The binder covers a largely hydrophobic patch on a response regulator receiver domain, where neighbouring helices meet a strand and several polar loops, with the target's C-terminal tail along one edge. It is a 92-residue minibinder that lays two helices across this surface.

Target sequence: MNNSLRVLVADGDPQVCSALKLFLEQQPDTLVSVAGRAEEAANLAAGSTPDIILLDWQLACKSSCGGFIHELRRLCPGAAVIAMSARPEARQAALNGGADRFFSKNENPCILLSSLGKLAGRKAADCPSR

Starting binder sequence: MSKKAKKKIEKILRDFERKLREIIRFFERMIRKILRKAKKRGKKSKKEREKVEKKLEKLLEAAAAWLGNLLDRFEEALKEAEEEAEEEEEEE

Structure prediction before any mutation:
Amino acid sequence: MNNSLRVLVADGDPQVCSALKLFLEQQPDTLVSVAGRAEEAANLAAGSTPDIILLDWQLACKSSCGGFIHELRRLCPGAAVIAMSARPEARQAALNGGADRFFSKNENPCILLSSLGKLAGRKAADCPSR
Amino acid sequence: MSKKAKKKIEKILRDFERKLREIIRFFERMIRKILRKAKKRGKKSKKEREKVEKKLEKLLEAAAAWLGNLLDRFEEALKEAEEEAEEEEEEE
Repeated sequence: MNNSLRVLVADGDPQVCSALKLFLEQQPDTLVSVAGRAEEAANLAAGSTPDIILLDWQLACKSSCGGFIHELRRLCPGAAVIAMSARPEARQAALNGGADRFFSKNENPCILLSSLGKLAGRKAADCPSR
Repeated sequence: MSKKAKKKIEKILRDFERKLREIIRFFERMIRKILRKAKKRGKKSKKEREKVEKKLEKLLEAAAAWLGNLLDRFEEALKEAEEEAEEEEEEE
């Protein structure tokens, strides 16, 4: 139990949440929670203390014009925050807003899985690059 | 169409084709992985078969979401490139 990686997926699109939960649960000892709303994500961050928060950038912007990541860090200071967007131009705004990393939702999901493995000190995700 | 506009459209097409191929390969391998695990478990129970079917359904929904994001970005990029080419022609 102490070696489990806890991941919170905060995205308003339930299909994205389901997809990421499925992809991440293929990884060993990975526990995934999902939140469709910023309020729910904040409650889960405070209550379950995730190691990694995958945060849809549009969800973060709706909640608090760039302050939501600061709130998450106050609630869960140990978590790494990866901002996600279908718009690659959001990268700089998300990093300026406090995200540790950025992932584009129109790219191969294997890129995200590899990033999570590195953050957890694990072997690269089982990516179908071949 | 200008040489500049043609190059930009060609890059957009190449980027789309590459990303499309990569995403399709990812989902194809995920499907094969799920089916391979199911085959190793054999013909166990109706409950096990329903679990595999549910995973495949969710995977197909995920593929639609990812491909939809790619298609939206591709359409937007083409629209922007066409508008830029039209503006260049009007300025001449």

At the outset, binder F26 on helix 1 rests against target F23, P109, C110 and L113. Binder W66 on helix 2 sits among target L20, F23, F103, K105 and P109, hydrogen bonding to the backbone of K105 and E107. Every structure and effect described here is computed, and none has been confirmed by experiment. Each step makes one substitution in the working design, the best binder so far, and is judged against it.

## Step 1: R29V

R29V on helix 1 is predicted to be harmful and is dropped. The arginine lies against P128 in the target's tail, whereas the valine cannot be placed reliably. A short, branched side chain may lack the reach for the tail.

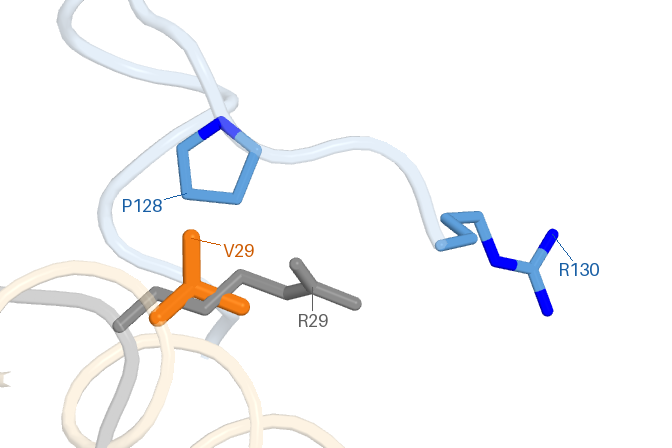
R29V beside target P128 and R130, with the old side chain in gray, the new one in orange and target residues in blue. Here and below, any dashes link polar atoms that lie close in one sampled model; the text follows the consensus of the predictions, so the two can differ.

## Step 2: K37R

K37R, further along helix 1, comes out neutral, so lysine stays. Arginine turns a glancing contact with target Q26 into a hydrogen bond, which apparently adds little at this edge of the interface.

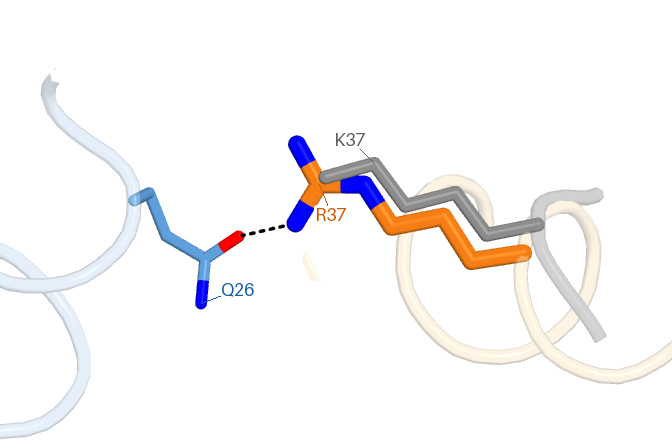
K37R beside target Q26.

## Step 3: N69F

On helix 2, N69F is predicted to be helpful and enters the working design. Asparagine touches target A86 and N106, while phenylalanine lies against V16, K105 and N106, probably burying more nonpolar surface. Elsewhere, binder F26 gains contact with target C127, and binder K33 hydrogen bonds to the backbone of target Q26.

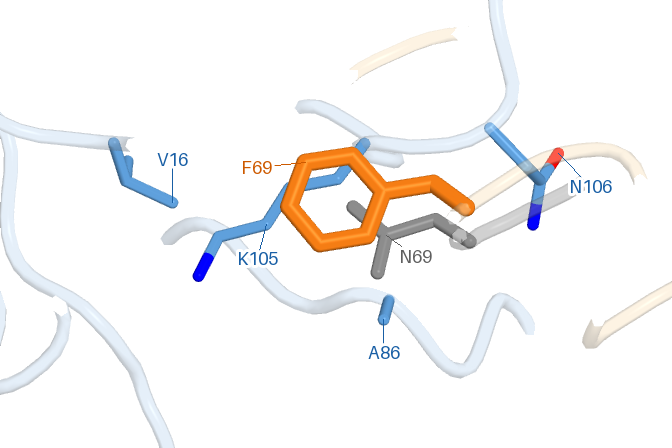
N69F with target V16, A86, K105 and N106.

## Step 4: E76I

E76I on helix 2 appears harmless but brings no gain and is not kept. Glutamate forms a salt bridge with target R87, and isoleucine finds no lasting partner. A like-charge pairing of binder E80 with target E89 also disappears, possibly offsetting the loss of the bridge and of binder K33's hydrogen bond.

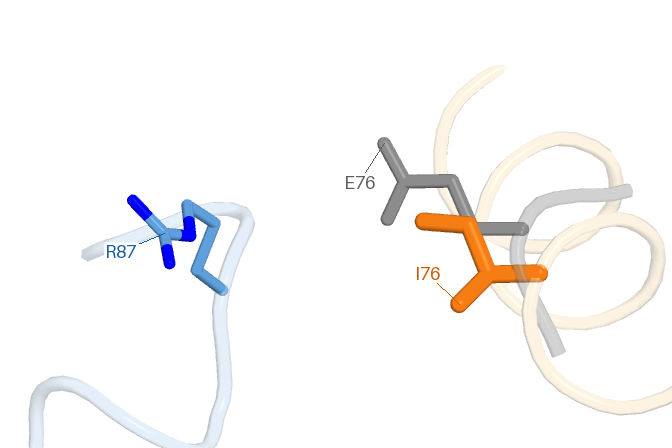
E76I near target R87.

## Step 5: F26I

The prediction for F26I on helix 1 is severely harmful, so phenylalanine remains. Its ring spans target F23, P109, C110, L113 and C127, while isoleucine has no well-defined placement. This hydrophobic cluster seems to need a broad, flat side chain.

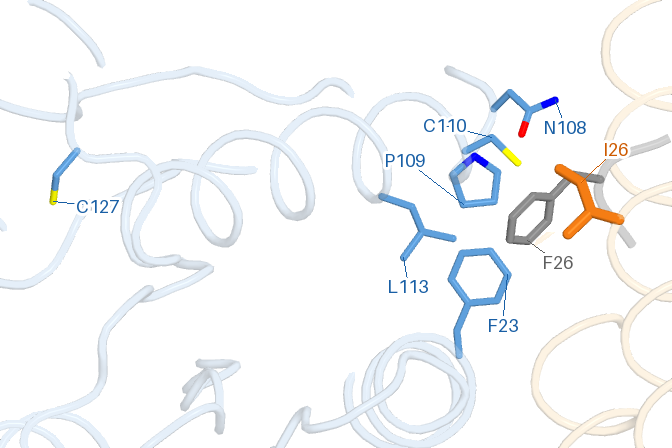
F26I among target F23, N108, P109, C110, L113 and C127.

## Step 6: R29W

R29W is predicted to be very helpful and is carried forward with N69F. In the working design, arginine touches target P128 and hydrogen bonds to the backbone of P128 and R130. Tryptophan gives up those bonds to lie along D126, C127 and P128, suggesting that broad contact with the tail is worth more. Binder E22 also picks up target R130.

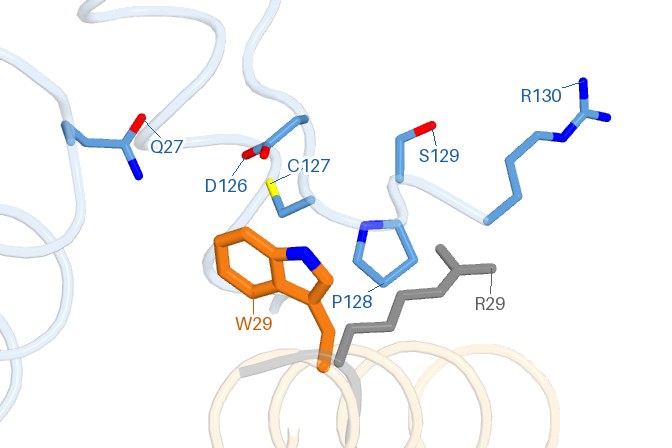
R29W with target Q27 and residues D126 to R130.

## Step 7: K55L

K55L on helix 2 has a neutral outcome and is left out. Lysine already leans on target L22, and the shorter leucine only grazes it, so its hydrophobicity probably goes unused.

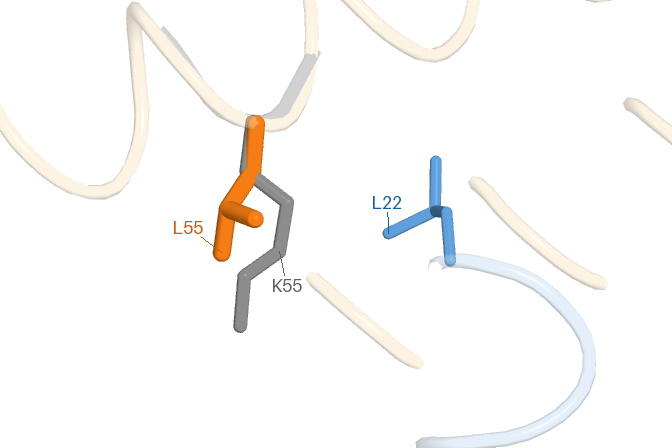
K55L beside target L22.

## Step 8: R73Y

R73Y on helix 2 is predicted to be harmless, with no advantage, and arginine stays. Both side chains rest on target P88 and N106, so the ring finds no new partner. Binder W66 loses its packing against target K105 at no evident net cost.

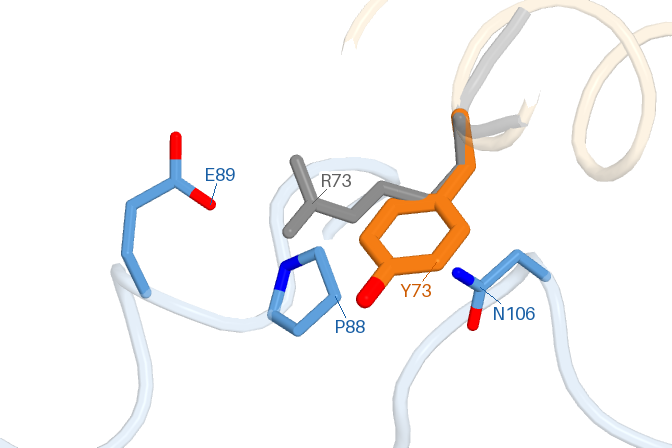
R73Y with target P88, E89 and N106.

## Step 9: K33R

K33R on helix 1 makes no appreciable difference and is not adopted. Arginine reproduces what lysine does: it touches target Q26, hydrogen bonds to its backbone and forms a salt bridge with target D126.

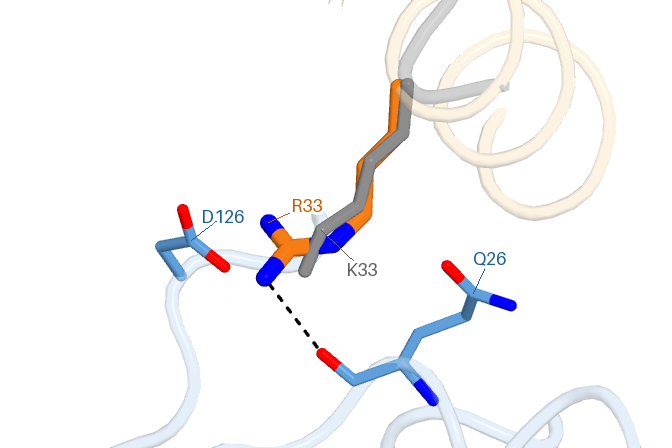
K33R near target Q26 and D126.

## Step 10: L59Y

L59Y on helix 2 is computed to be harmful and is discarded. Tyrosine keeps leucine's contact with target L22 and adds a hydrogen bond to target Q26, but binder M30 loses L22 and binder K33 loses Q26. The larger ring may displace its neighbours' contacts.

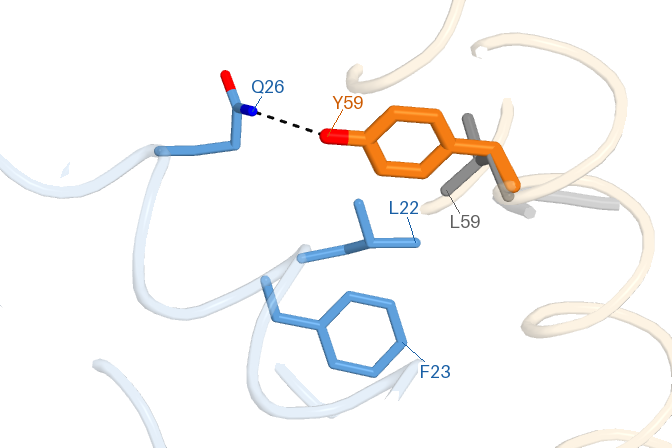
L59Y with target L22, F23 and Q26.

## Step 11: W29F

Shrinking the ring with W29F is predicted to be harmful, so tryptophan stays. Phenylalanine meets the same target residues, D126, C127 and P128, but presumably covers less of them. Binder E22 also parts from target R130, and binder M30 from target L22.

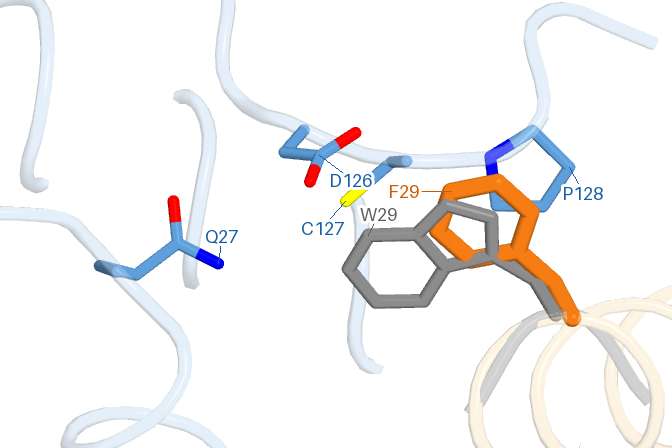
W29F with target Q27, D126, C127 and P128.

## Step 12: R25W

R25W on helix 1 comes out harmful and is not kept. Arginine touches target P128 and hydrogen bonds to the backbone of R130, whereas tryptophan only rests on R130. Binder E22 and K33 lose their packing with target R130 and Q26, respectively. A bulky ring here may disturb how the tail lies.

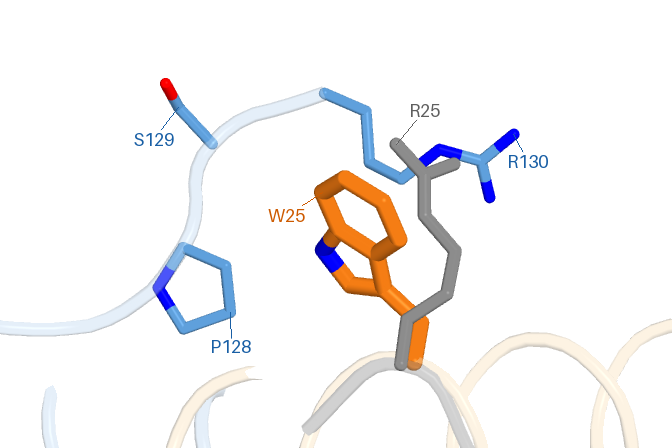
R25W beside target P128, S129 and R130.

## Step 13: E22R

The charge reversal E22R on helix 1 is predicted to be neutral, and glutamate remains. Arginine keeps the contacts with target N108 and R130 and removes a negative charge close to target E107. That repulsion seems to cost little.

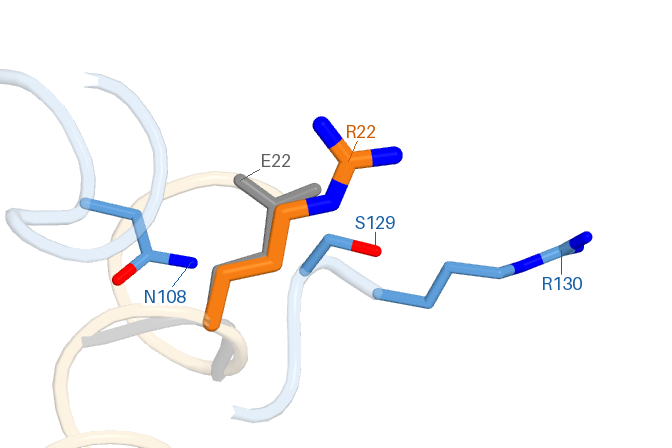
E22R with target N108, S129 and R130.

## Step 14: W29N

W29N is harmful in the prediction and is set aside. Where tryptophan covers target D126 to P128, asparagine only brushes P128, and binder E22, M30 and K33 lose contacts too. This fits a need for a large surface at position 29.

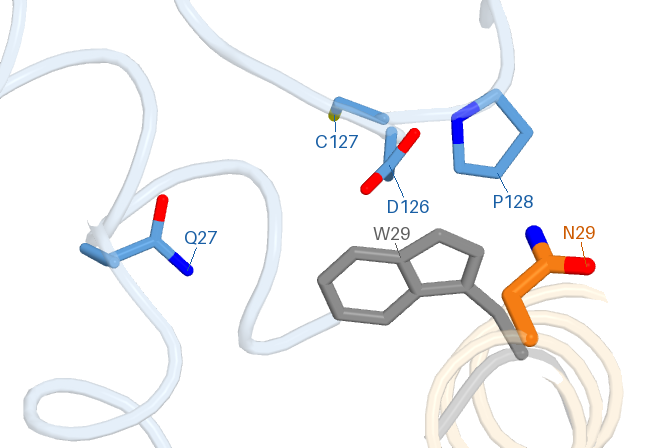
W29N with target Q27, D126, C127 and P128.

## Step 15: A65L

A65L on helix 2 is predicted to be helpful and joins the working design. Alanine makes no consistent contact, while leucine reaches Q15 and V16 on a target helix, probably extending the nonpolar patch beside binder F69. Binder W29 also gains a hydrogen bond to the backbone of target D126.

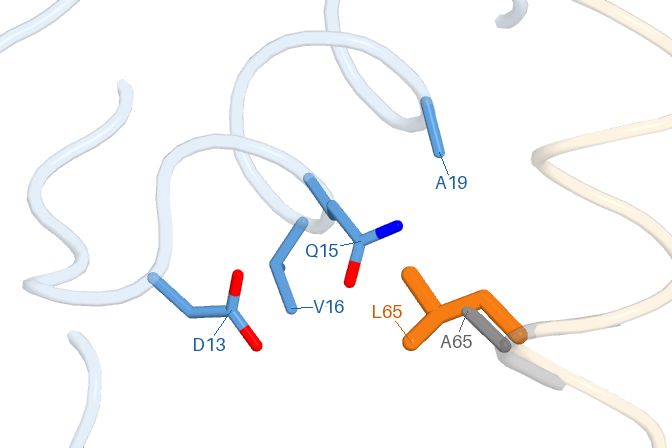
A65L with target D13, Q15, V16 and A19.

## Step 16: K33T

K33T looks harmless but no better, so lysine is retained. Threonine barely reaches target Q26 and loses lysine's hydrogen bond to its backbone. Binder K37 shifts its own bond with Q26 onto that backbone, which may compensate.

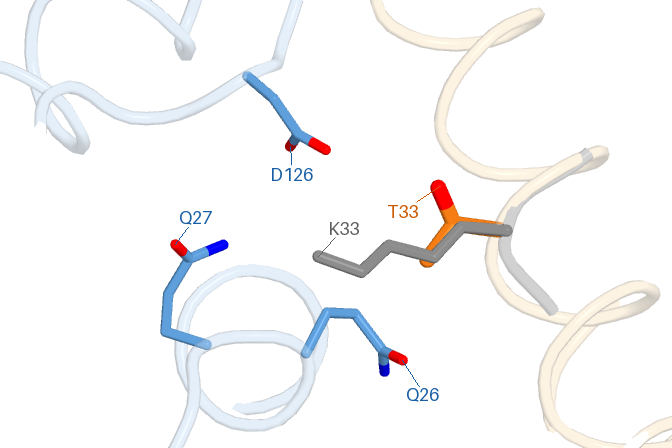
K33T near target Q26, Q27 and D126.

## Step 17: K37R

Tried in the current working design, K37R is again neutral and is left out. Lysine already hydrogen bonds to target Q26. Arginine adds packing and a backbone bond there, and the contacts do not explain why these bring no gain.

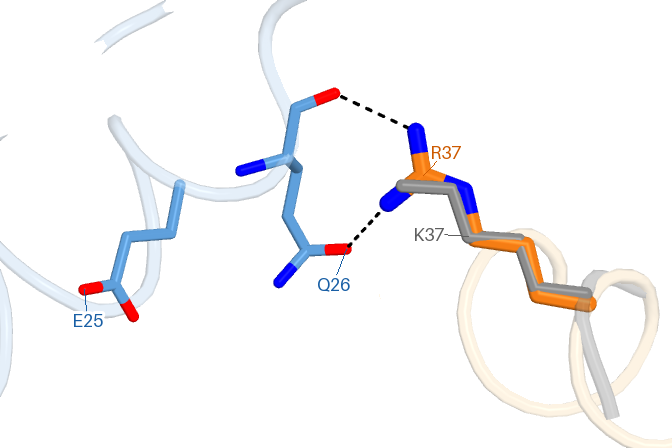
K37R beside target E25 and Q26.

## Step 18: R73L

R73L is predicted to be harmless, without benefit, and is not adopted. Leucine keeps the contacts with target P88 and N106 but gives up arginine's salt bridge to target E89, which suggests the bridge contributes little.

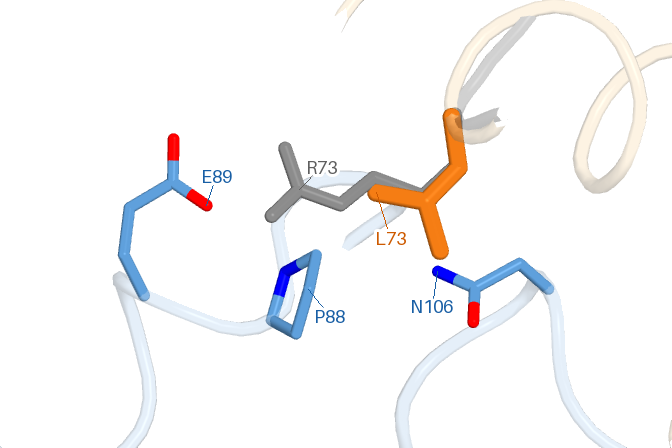
R73L with target P88, E89 and N106.

## The resulting design

The best design carries R29W, A65L and N69F, and its interface is confidently modelled and predicted to be far better than the starting one.

Final binder sequence: MSKKAKKKIEKILRDFERKLREIIRFFEWMIRKILRKAKKRGKKSKKEREKVEKKLEKLLEAAALWLGFLLDRFEEALKEAEEEAEEEEEEE

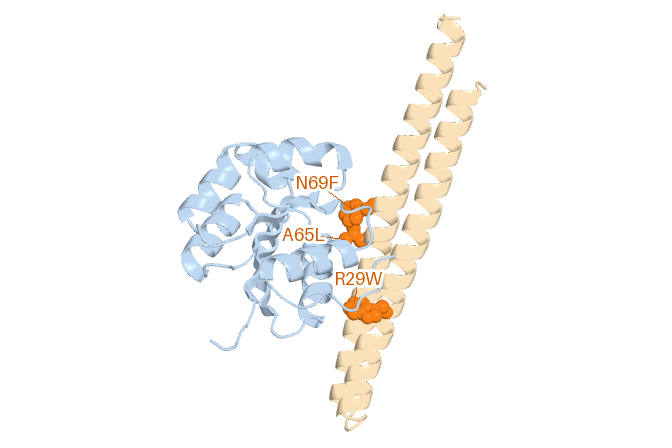
The whole final complex, with the target in pale blue, the binder in pale orange and side chains that differ from the start as orange spheres.

The predictions favor large hydrophobic side chains at particular sites on both binder helices. On helix 1, these are phenylalanine at 26, against the cluster around target F23 and P109, and tryptophan at 29, along the target's tail. On helix 2, they are leucine at 65 and phenylalanine at 69, both reaching target V16. Binder W66 sits centrally between them and looks important from its contacts, though no step tests it.

The polar rim is more forgiving: the substitutions tried at binder positions 22, 33, 37, 55, 73 and 76 change little, even when they add a hydrogen bond or remove a salt bridge. The predictions argue against smaller side chains at 26 or 29, and against bulky rings in place of binder R25 or L59, where neighbouring contacts are lost.